Nanobody design against an Anaerosporobacter DUF protein

The target was a domain of unknown function (DUF) from Anaerosporobacter, annotated from an E. rectale gene description.

Target sequence: MEVGMNKEEAYQLLENNVIDTIHEWQVKLGYTEEMIRIYYNRDSLEHLVKLSLPTILEAKEFLIAWRETVQDHLGKVHLSNNEERFCIGIPAEGTKYVHEQKKGSTFLLNLMEVLKEPTCSIEQILEVFKKRSPNVICEKAVDEEFDYVIYYENDVLDSFRYCFSLGEMGAFYHRFSEYDYQTVR

Starting nanobody, numbered sequentially along the chain: EVQLVESGGGLVQPGGSLRLSCAASGRTSGIGSMAWFRQAPGQEREFVAGINTLNGRTLYADSVRGRFTNSRDNSKNTLYLQMNSLRAEDTAVYYCAADYDPVLGYRRRPGYYDYWGQGTLVTVSS

Computed backbone of the complex, before any changes:
């Protein structure tokens, strides 16, 4: 248990994840000035920021405070929720900020270049990961939705679990946080 | 906005079959996932089956696996649920739900779906 983590560190963890998520969105779907909506359930948010947020109210209060810390560069963030999850809406100011901050980032671009071919192989995908770092693990997925999961040993570069579905109709991938991968399979 | 309308509910004997339909209309481009939920009296809404509309993969609740088949007619934006070998415990209001995110893994809970139909009642009784 990481008792004593201050809110400033928690805010930075959320901001980093939001920026990274917008970047992935832009690589997959192209740059847009439309609002991008990112969703977190309470459990996922709590584990991401390493702070106890045991109720929807406490998580909501955390997000409201966080919004003030990012207003200068992400703009007027929209916040909403239902009983299951929170929605963070990032306006054009924020999507433009992320686009500029991620100029020169090539990993996801290289991955999408491989995935555009419907007949791409798992070996071709692995080469993209190996060029980034040699400590790559690839396992067959144990669920009905994906064929493979790829991640870095000991989370040396990131803690994501990159899940791939390779089929005749093309390749599809989704990345989970390590926590989400363990809880939603 | 997206609108969902369920149909095909009714009364059926145990062991029987029934086919539910969910017609989607409005801004249906970009729908990435669709699902069936059900709610029996006094119970919470329960995930039944979901489909990734981009690649056609489906997930099923354990209680219906092997008996129910989820499918989609892409040309009509219609989701189907074929229910075979029906049991009394399948009695519920069945709801269609949709979301733009195609990933099904964590979408077993109702709060992950933005669009809902009105529901159609299925009664399994002798």
């Amino acid at each position: 248990m990481e008792v004593g983590m201050n809110k400033e560190e928690a805010y930075q963890l959320l901001e980093n994840n939001v920026i990274d998520t917008i970047h992935e969105w832009q690589v997959k779907l192209g740059y847009t000035e439309e609002m991008i909506r990112i969703y977190y359930n309470r459990d996922s948010l709590e584990h991401l920021v390493k702070l106890s947020l045991p109720t929807i109210l406490e998580a909501k209060e955390f997000l409201i405070a966080w919004r003030e810390t990012v207003q200068d560069h992400l703009g007027k963030v929209h916040l909403s929720n239902n009983e299951e999850r929170f929605c963070i809406g990032i306006p054009a100011e924020g999507t433009k900020y992320v686009h500029e901050q991620k100029k020169g980032s090539t990993f996801l671009l290289n991955l999408m270049e491989v995935l555009k071919e419907p007949t791409c192989s798992i070996e071709q995908i692995l080469e993209v990961f190996k060029k980034r770092s040699p400590n790559v693990i690839c396992e067959k997925a144990v669920d009905e939705e994906f064929d493979y999961v790829i991640y870095y040993e000991n989370d040396v570069l990131d803690s994501f679990r990159y899940c791939f579905s390779l089929g005749e109709m093309g390749a599809f991938y989704h990345r989970f946080s390590e926590y989400d991968y363990q809880t939603v399979r | 906005e997206v609108q969902l309308v369920e149909s095909g509910g009714g009364l059926v004997q145990p062991g029987g079959s029934l086919r539910l339909s969910c017609a989607a209309s409005g801004r249906t481009s970009g729908i990435g996932s669709m699902a069936w939920f059900r709610q029996a009296p006094g119970q919470e809404r329960e995930f039944v089956a979901g489909i990734n509309t981009l690649n056609g993969r489906t997930l099923y609740a354990d209680s219906v696996r092997g008996r129910f088949t989820n499918s989609r007619d892409n040309s009509k934006n219609t989701l189907y649920l074929q229910m075979n070998s029906l049991r009394a415990e399948d009695t519920a209001v069945y709801y269609c739900a949709a979301d733009y995110d195609p990933v099904l893994g964590y979408r077993r809970r109702p709060g992950y779906y933005d669009y809902w139909g009105q529901g159609t009642l299925v009664t399994v009784s002798s």

All structures and binding outcomes here were computer predictions, not measurements.

1. The first mutant combined Y106->F and R109->N in the binder's CDR3. Y106 had rested against target F176 and V184, and R109 had formed a salt bridge with target E84. The pair was predicted to be detrimental to binding, relative to the starting parent. The mutant could not be placed reliably on the target, so neither change could be singled out.

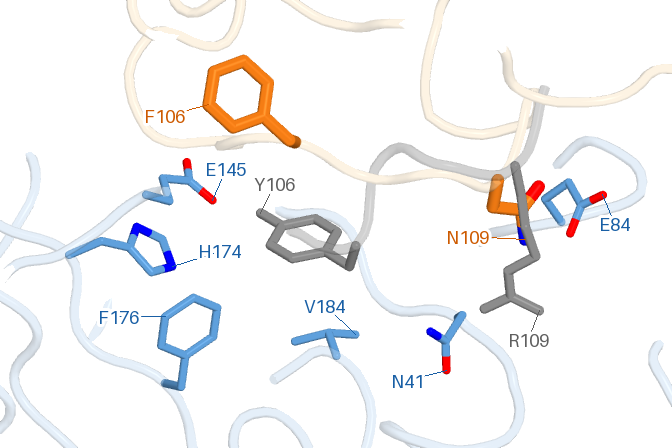
Y106->F and R109->N, overlaid on the parent's pose near target E84, F176 and V184, with old side chains gray, new ones orange and target residues blue. Here and below, any dashes link polar atoms that lie close in one sampled model; the text counts only contacts that most of the models share.

2. Y112->V changed a CDR3 residue that had hydrogen-bonded to target N41 and met target R85 through both backbone and side chain. Once it was introduced, the predicted interaction weakened. The pose became uncertain, perhaps because valine lacked tyrosine's reach and hydroxyl group.

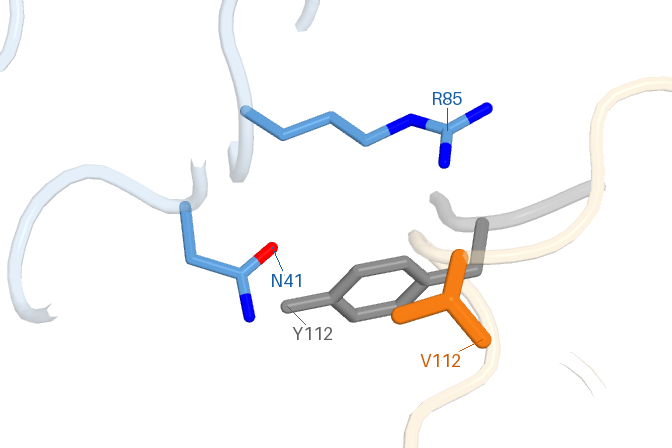
Y112->V beside target N41 and R85.

3. S29->F in CDR1 came with N55->S in CDR2. S29 had made no lasting contact, and N55 had only grazed target S165 and F172. Together they boosted predicted binding, and the mutant became the parent. Binder F29 lay against target helix residues W25 and L29, while S55 settled against target F172. Burying more hydrophobic surface plausibly helped, though the changes were not separated.

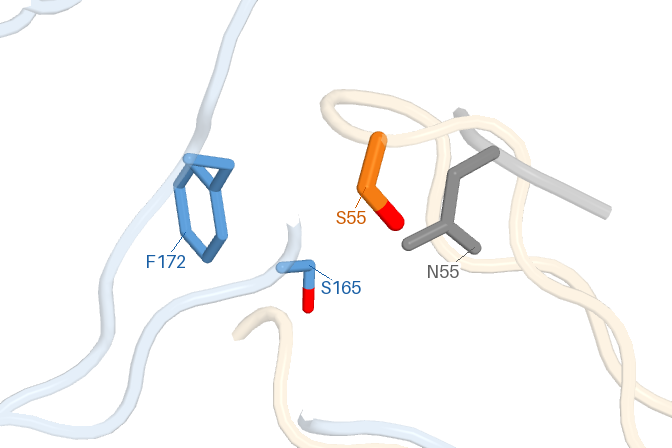
N55->S beside target S165 and F172.

4. F29->S removed the ring lying against target W25 and L29, while S33->T altered a CDR1 residue with no regular contact. The predicted outcome was a loss, and the parent stayed. Neither new residue engaged the target, and binder L104 and Y106 also lost contacts. The missing ring was the likelier cause, although S33->T could have contributed.

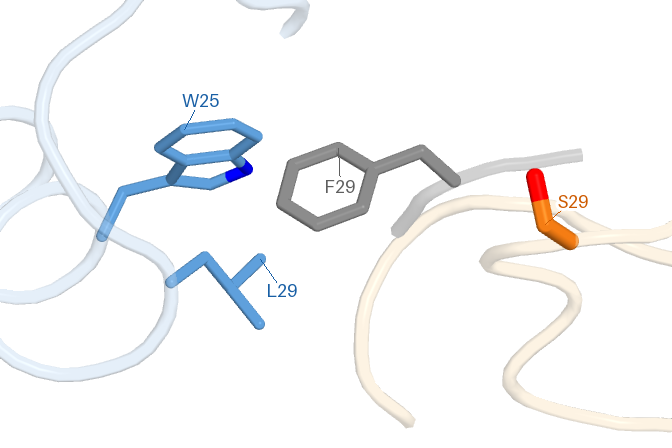
F29->S beside target W25 and L29.

5. S33->T, at that same non-contacting position, was paired with Y106->F. Y106 had hydrogen-bonded to target N41 and touched V184. The mutant was predicted to bind about as well as the parent, which was retained. T33 stayed clear of the target, and F106 moved to target E145. Binder P102 and V103 left the target's F172, H174 and F176, but new contacts with Y39, W25 and H174 may have compensated.

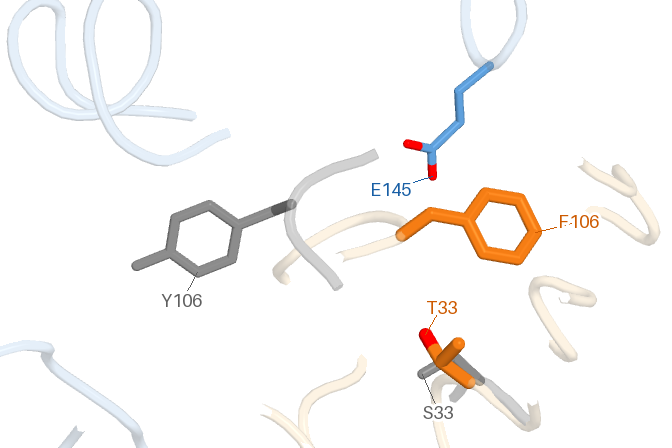
Y106->F and S33->T with target E145, the parent overlaid on the mutant's pose.

6. Y106->R alone replaced the tyrosine that contacted target N41 and V184. It was predicted to be beneficial and was carried forward. R106 kept the V184 contact, while binder N52, Y100 and V103 gained contacts with target F172, R37 and F146, respectively. Arginine formed no salt bridge, so the benefit may have come from the surrounding loops seating better.

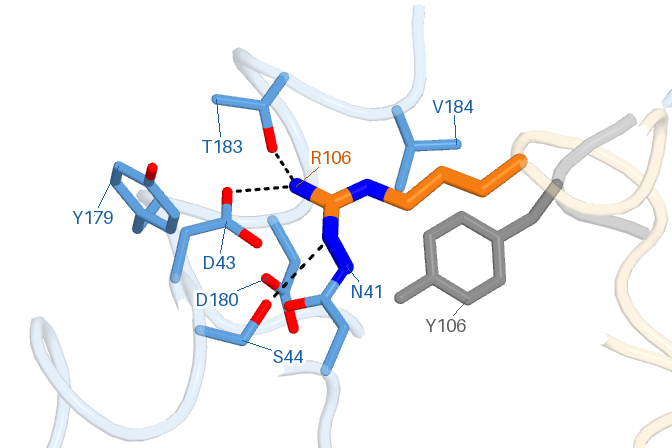
Y106->R near target N41, D180, T183 and V184.

7. D114->N neutralized a CDR3 aspartate that had hydrogen-bonded to target Y39 and paired with R85. With this change, the modelled interaction weakened. N114 preserved the hydrogen bond but lost the salt bridge, and binder Y100 and V103 lost their recent gains. Since the two side chains were similar in size, charge probably mattered.

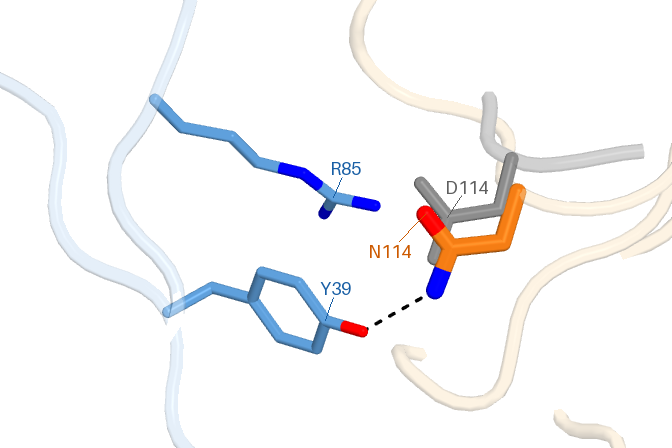
D114->N beside target Y39 and R85.

8. R106->F and R109->N replaced two CDR3 arginines, one touching target V184 and the other salt-bridged to target E84. They sharply reduced predicted binding. F106 only brushed target E145, N109 scarcely reached E84, and binder R57 and L104 lost hydrogen bonds to E145. R109->N had now appeared in two weaker mutants, suggesting, without isolating, a role for its salt bridge.

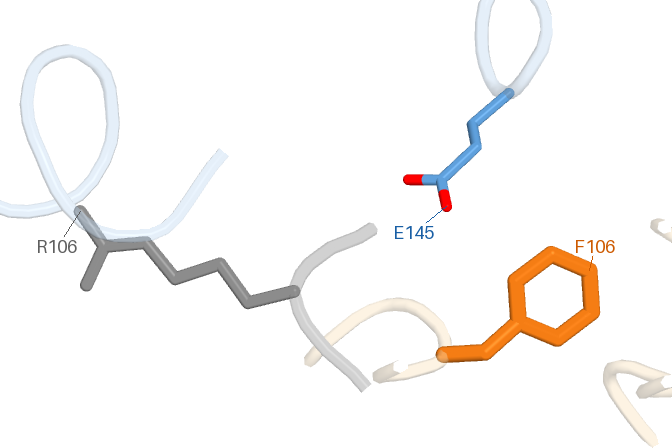
R106->F with target E145, the parent overlaid on the mutant's pose.

9. D99->W and Y100->E altered adjacent CDR3 residues. D99 had paired with target R85, and Y100 had leaned against target R37. The computed result was a loss of binding. W99 reached target Y39, while E100 made only glancing contact with R37 and Y39. Moving the negative charge along one position produced no replacement salt bridge, which may explain the loss.

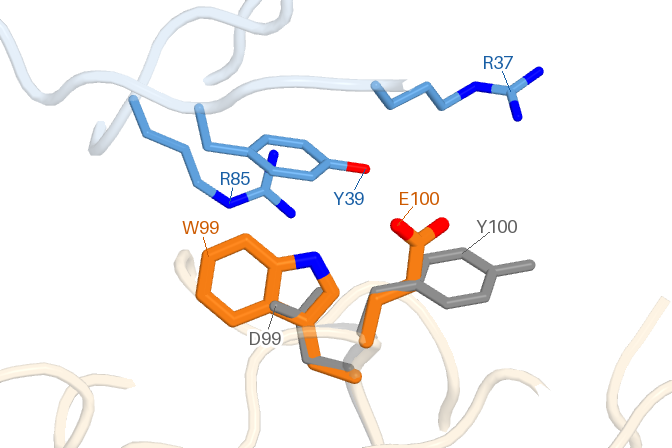
D99->W and Y100->E near target R37, Y39 and R85.

10. L104->Y changed a CDR3 residue that had rested on target E145 and hydrogen-bonded to it through the backbone. This mutant was predicted to bind far worse. Y104 lay among target F146, F172, H174 and F176, but the backbone bonds from binder positions 104 and 105 to E145 disappeared. The larger ring apparently won aromatic contacts by displacing the loop.

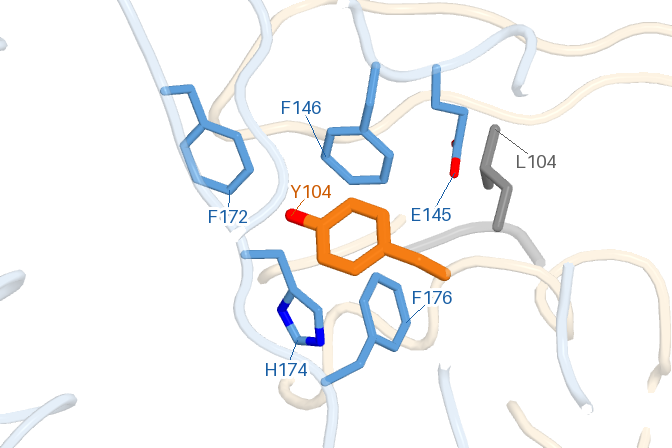
L104->Y among target E145, F146, F172, H174 and F176.

11. N52->S shortened a CDR2 residue that had touched target F172. Relative to the parent, it was predicted to be strongly detrimental. S52 had no dependable contact with the target. Serine was probably too short, though this one missing contact hardly explained so large an effect.

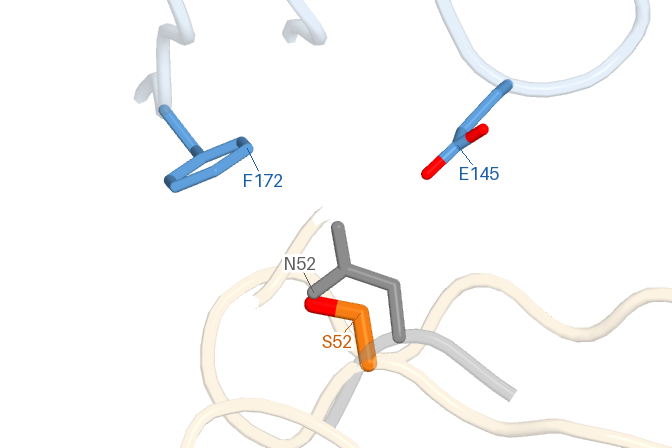
N52->S near target E145 and F172.

12. N52->H and D99->Y replaced the asparagine against target F172 and the aspartate paired with target R85. Once both were introduced, the predicted interaction weakened greatly, and no trustworthy pose emerged. Crowding at position 52 or the missing charge at 99 could have been responsible.

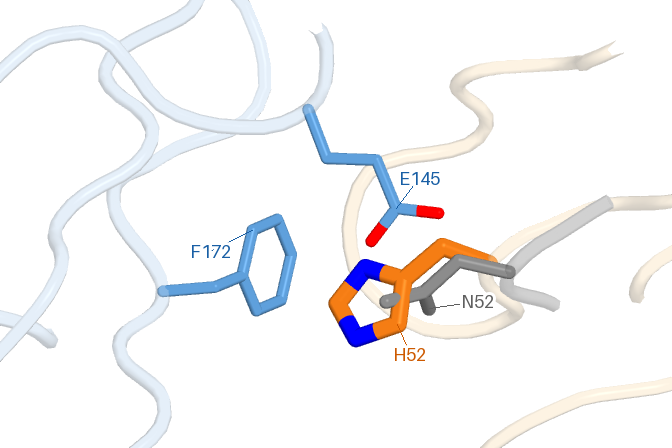
N52->H near target E145 and F172.

13. L54->F in CDR2 was combined with G105->L in CDR3. L54 had touched target F172, and G105 had offered only a backbone hydrogen bond to target E145. The pair greatly boosted predicted binding and gave the next parent. F54 spanned target L29 and F172. L105 kept the backbone bond and nestled among target D143, E145, F146 and V184, while binder N52 and L59 also gained contacts with E145. Both changes plausibly filled unused space without disturbing the anchoring bonds, though their shares were unknown.

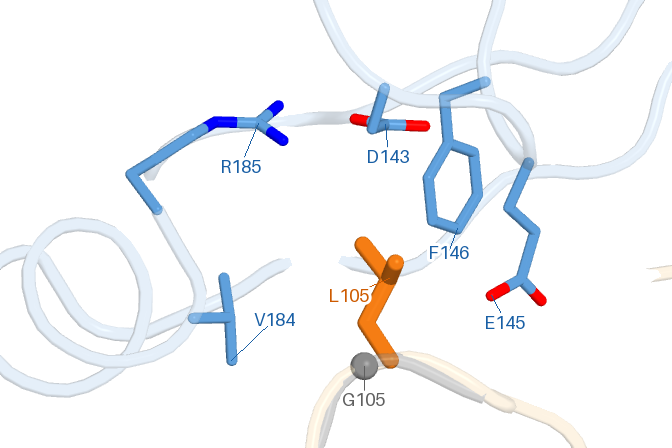
G105->L among target D143, E145, F146, V184 and R185.

14. R57->Q changed a CDR2 arginine that had paired with target D147, touched E145 and S165, and hydrogen-bonded to the backbone of E145 and L166. The predicted outcome was a large loss. Q57 bonded to the target backbone at E144 and E145 but no longer engaged D147, S165 or L166. Arginine's length and charge both seemed important.

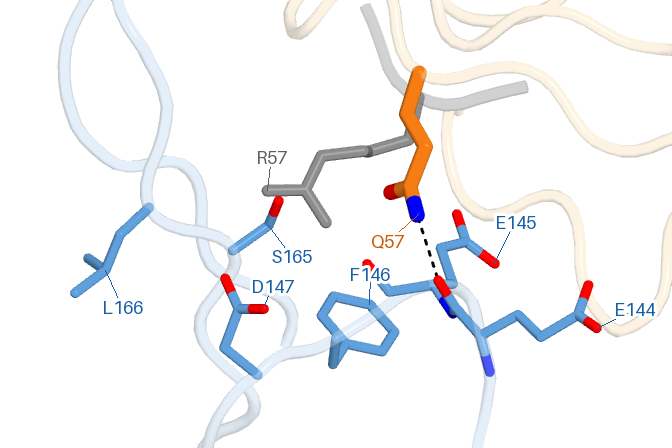
R57->Q near target E144, E145, D147, S165 and L166.

15. D99->Y came with G111->D, both in CDR3. D99 had paired with target R85, and the backbone of G111 had hydrogen-bonded to target N82. The mutant was predicted to bind much worse and had no well-defined pose. Besides removing a salt bridge, the changes may have strained the loop or put an acid too near target E84.

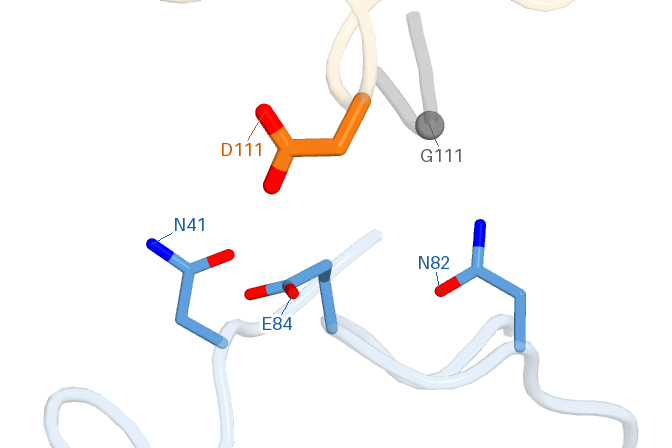
G111->D near target N41, N82 and E84.

16. P102->L replaced a CDR3 proline lying against target F172. The change was predicted to be detrimental. L102 merely skimmed target K28, F172 and H174, and binder L59, Y100 and L105 lost contacts, although others appeared elsewhere. Proline's rigid ring may have held the loop in shape.

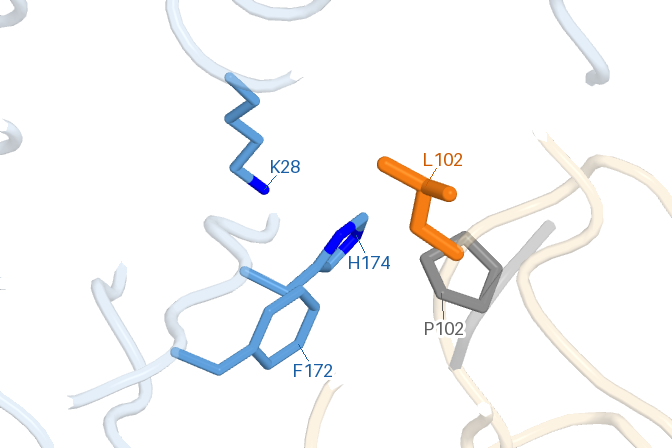
P102->L near target K28, F172 and H174.

17. S33->T, still away from the target, accompanied L105->R. L105 had sat among target D143, E145, F146 and V184. With both in place, the modelled interaction weakened markedly. T33 made no lasting contact. R105 kept the E145 backbone bond, paired with target D143 and reached F176, Y181, V184 and R185, but left F146. Burying a charge in a partly hydrophobic site may have cost more than the salt bridge returned, though S33->T was not excluded.

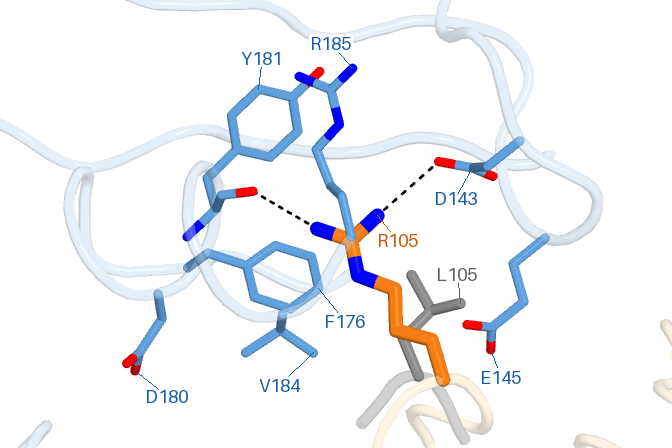
L105->R near target D143, E145, F176, Y181, V184 and R185.

The best design was mutant 13, carrying S29->F, L54->F, N55->S, G105->L and Y106->R. It had a confidently modelled interface and was predicted to bind far better than the starting nanobody.

Final sequence: EVQLVESGGGLVQPGGSLRLSCAASGRTFGIGSMAWFRQAPGQEREFVAGINTFSGRTLYADSVRGRFTNSRDNSKNTLYLQMNSLRAEDTAVYYCAADYDPVLLRRRRPGYYDYWGQGTLVTVSS

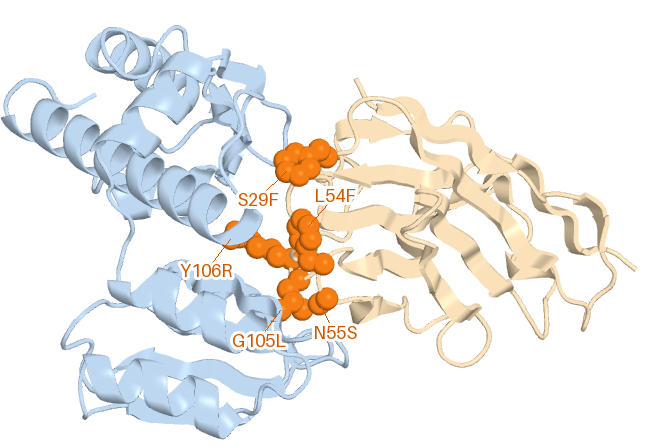
The final complex, with the target pale blue, the binder pale orange and side chains that differ from the start as orange spheres.

Overall, the predictions favored hydrophobic packing built around preserved polar anchors. On the binder, that meant aromatic rings at 29 and 54, facing target W25, L29 and F172, with a small serine at 55 and leucine at 105 against target F146 and V184. Some of these preferences rested on paired changes. Arginine was preferred to tyrosine at 106.

The target's acidic loop at D143 to E145 was best met by backbone hydrogen bonds from binder 104 and 105, supported by N52, with the long, positive R57 reaching target D147. Around target E84 and R85, the predictions favored complementary charges from binder R109, D114 and D99, with the clearest evidence for D114, and a tyrosine at 112 reaching target N41.

The predictions argued against removing those charges, shortening binder N52 or Y112, replacing P102 with leucine, or introducing tyrosine at 104 or, probably, arginine at 105. Extra contacts did little for predicted binding when they displaced the existing anchors.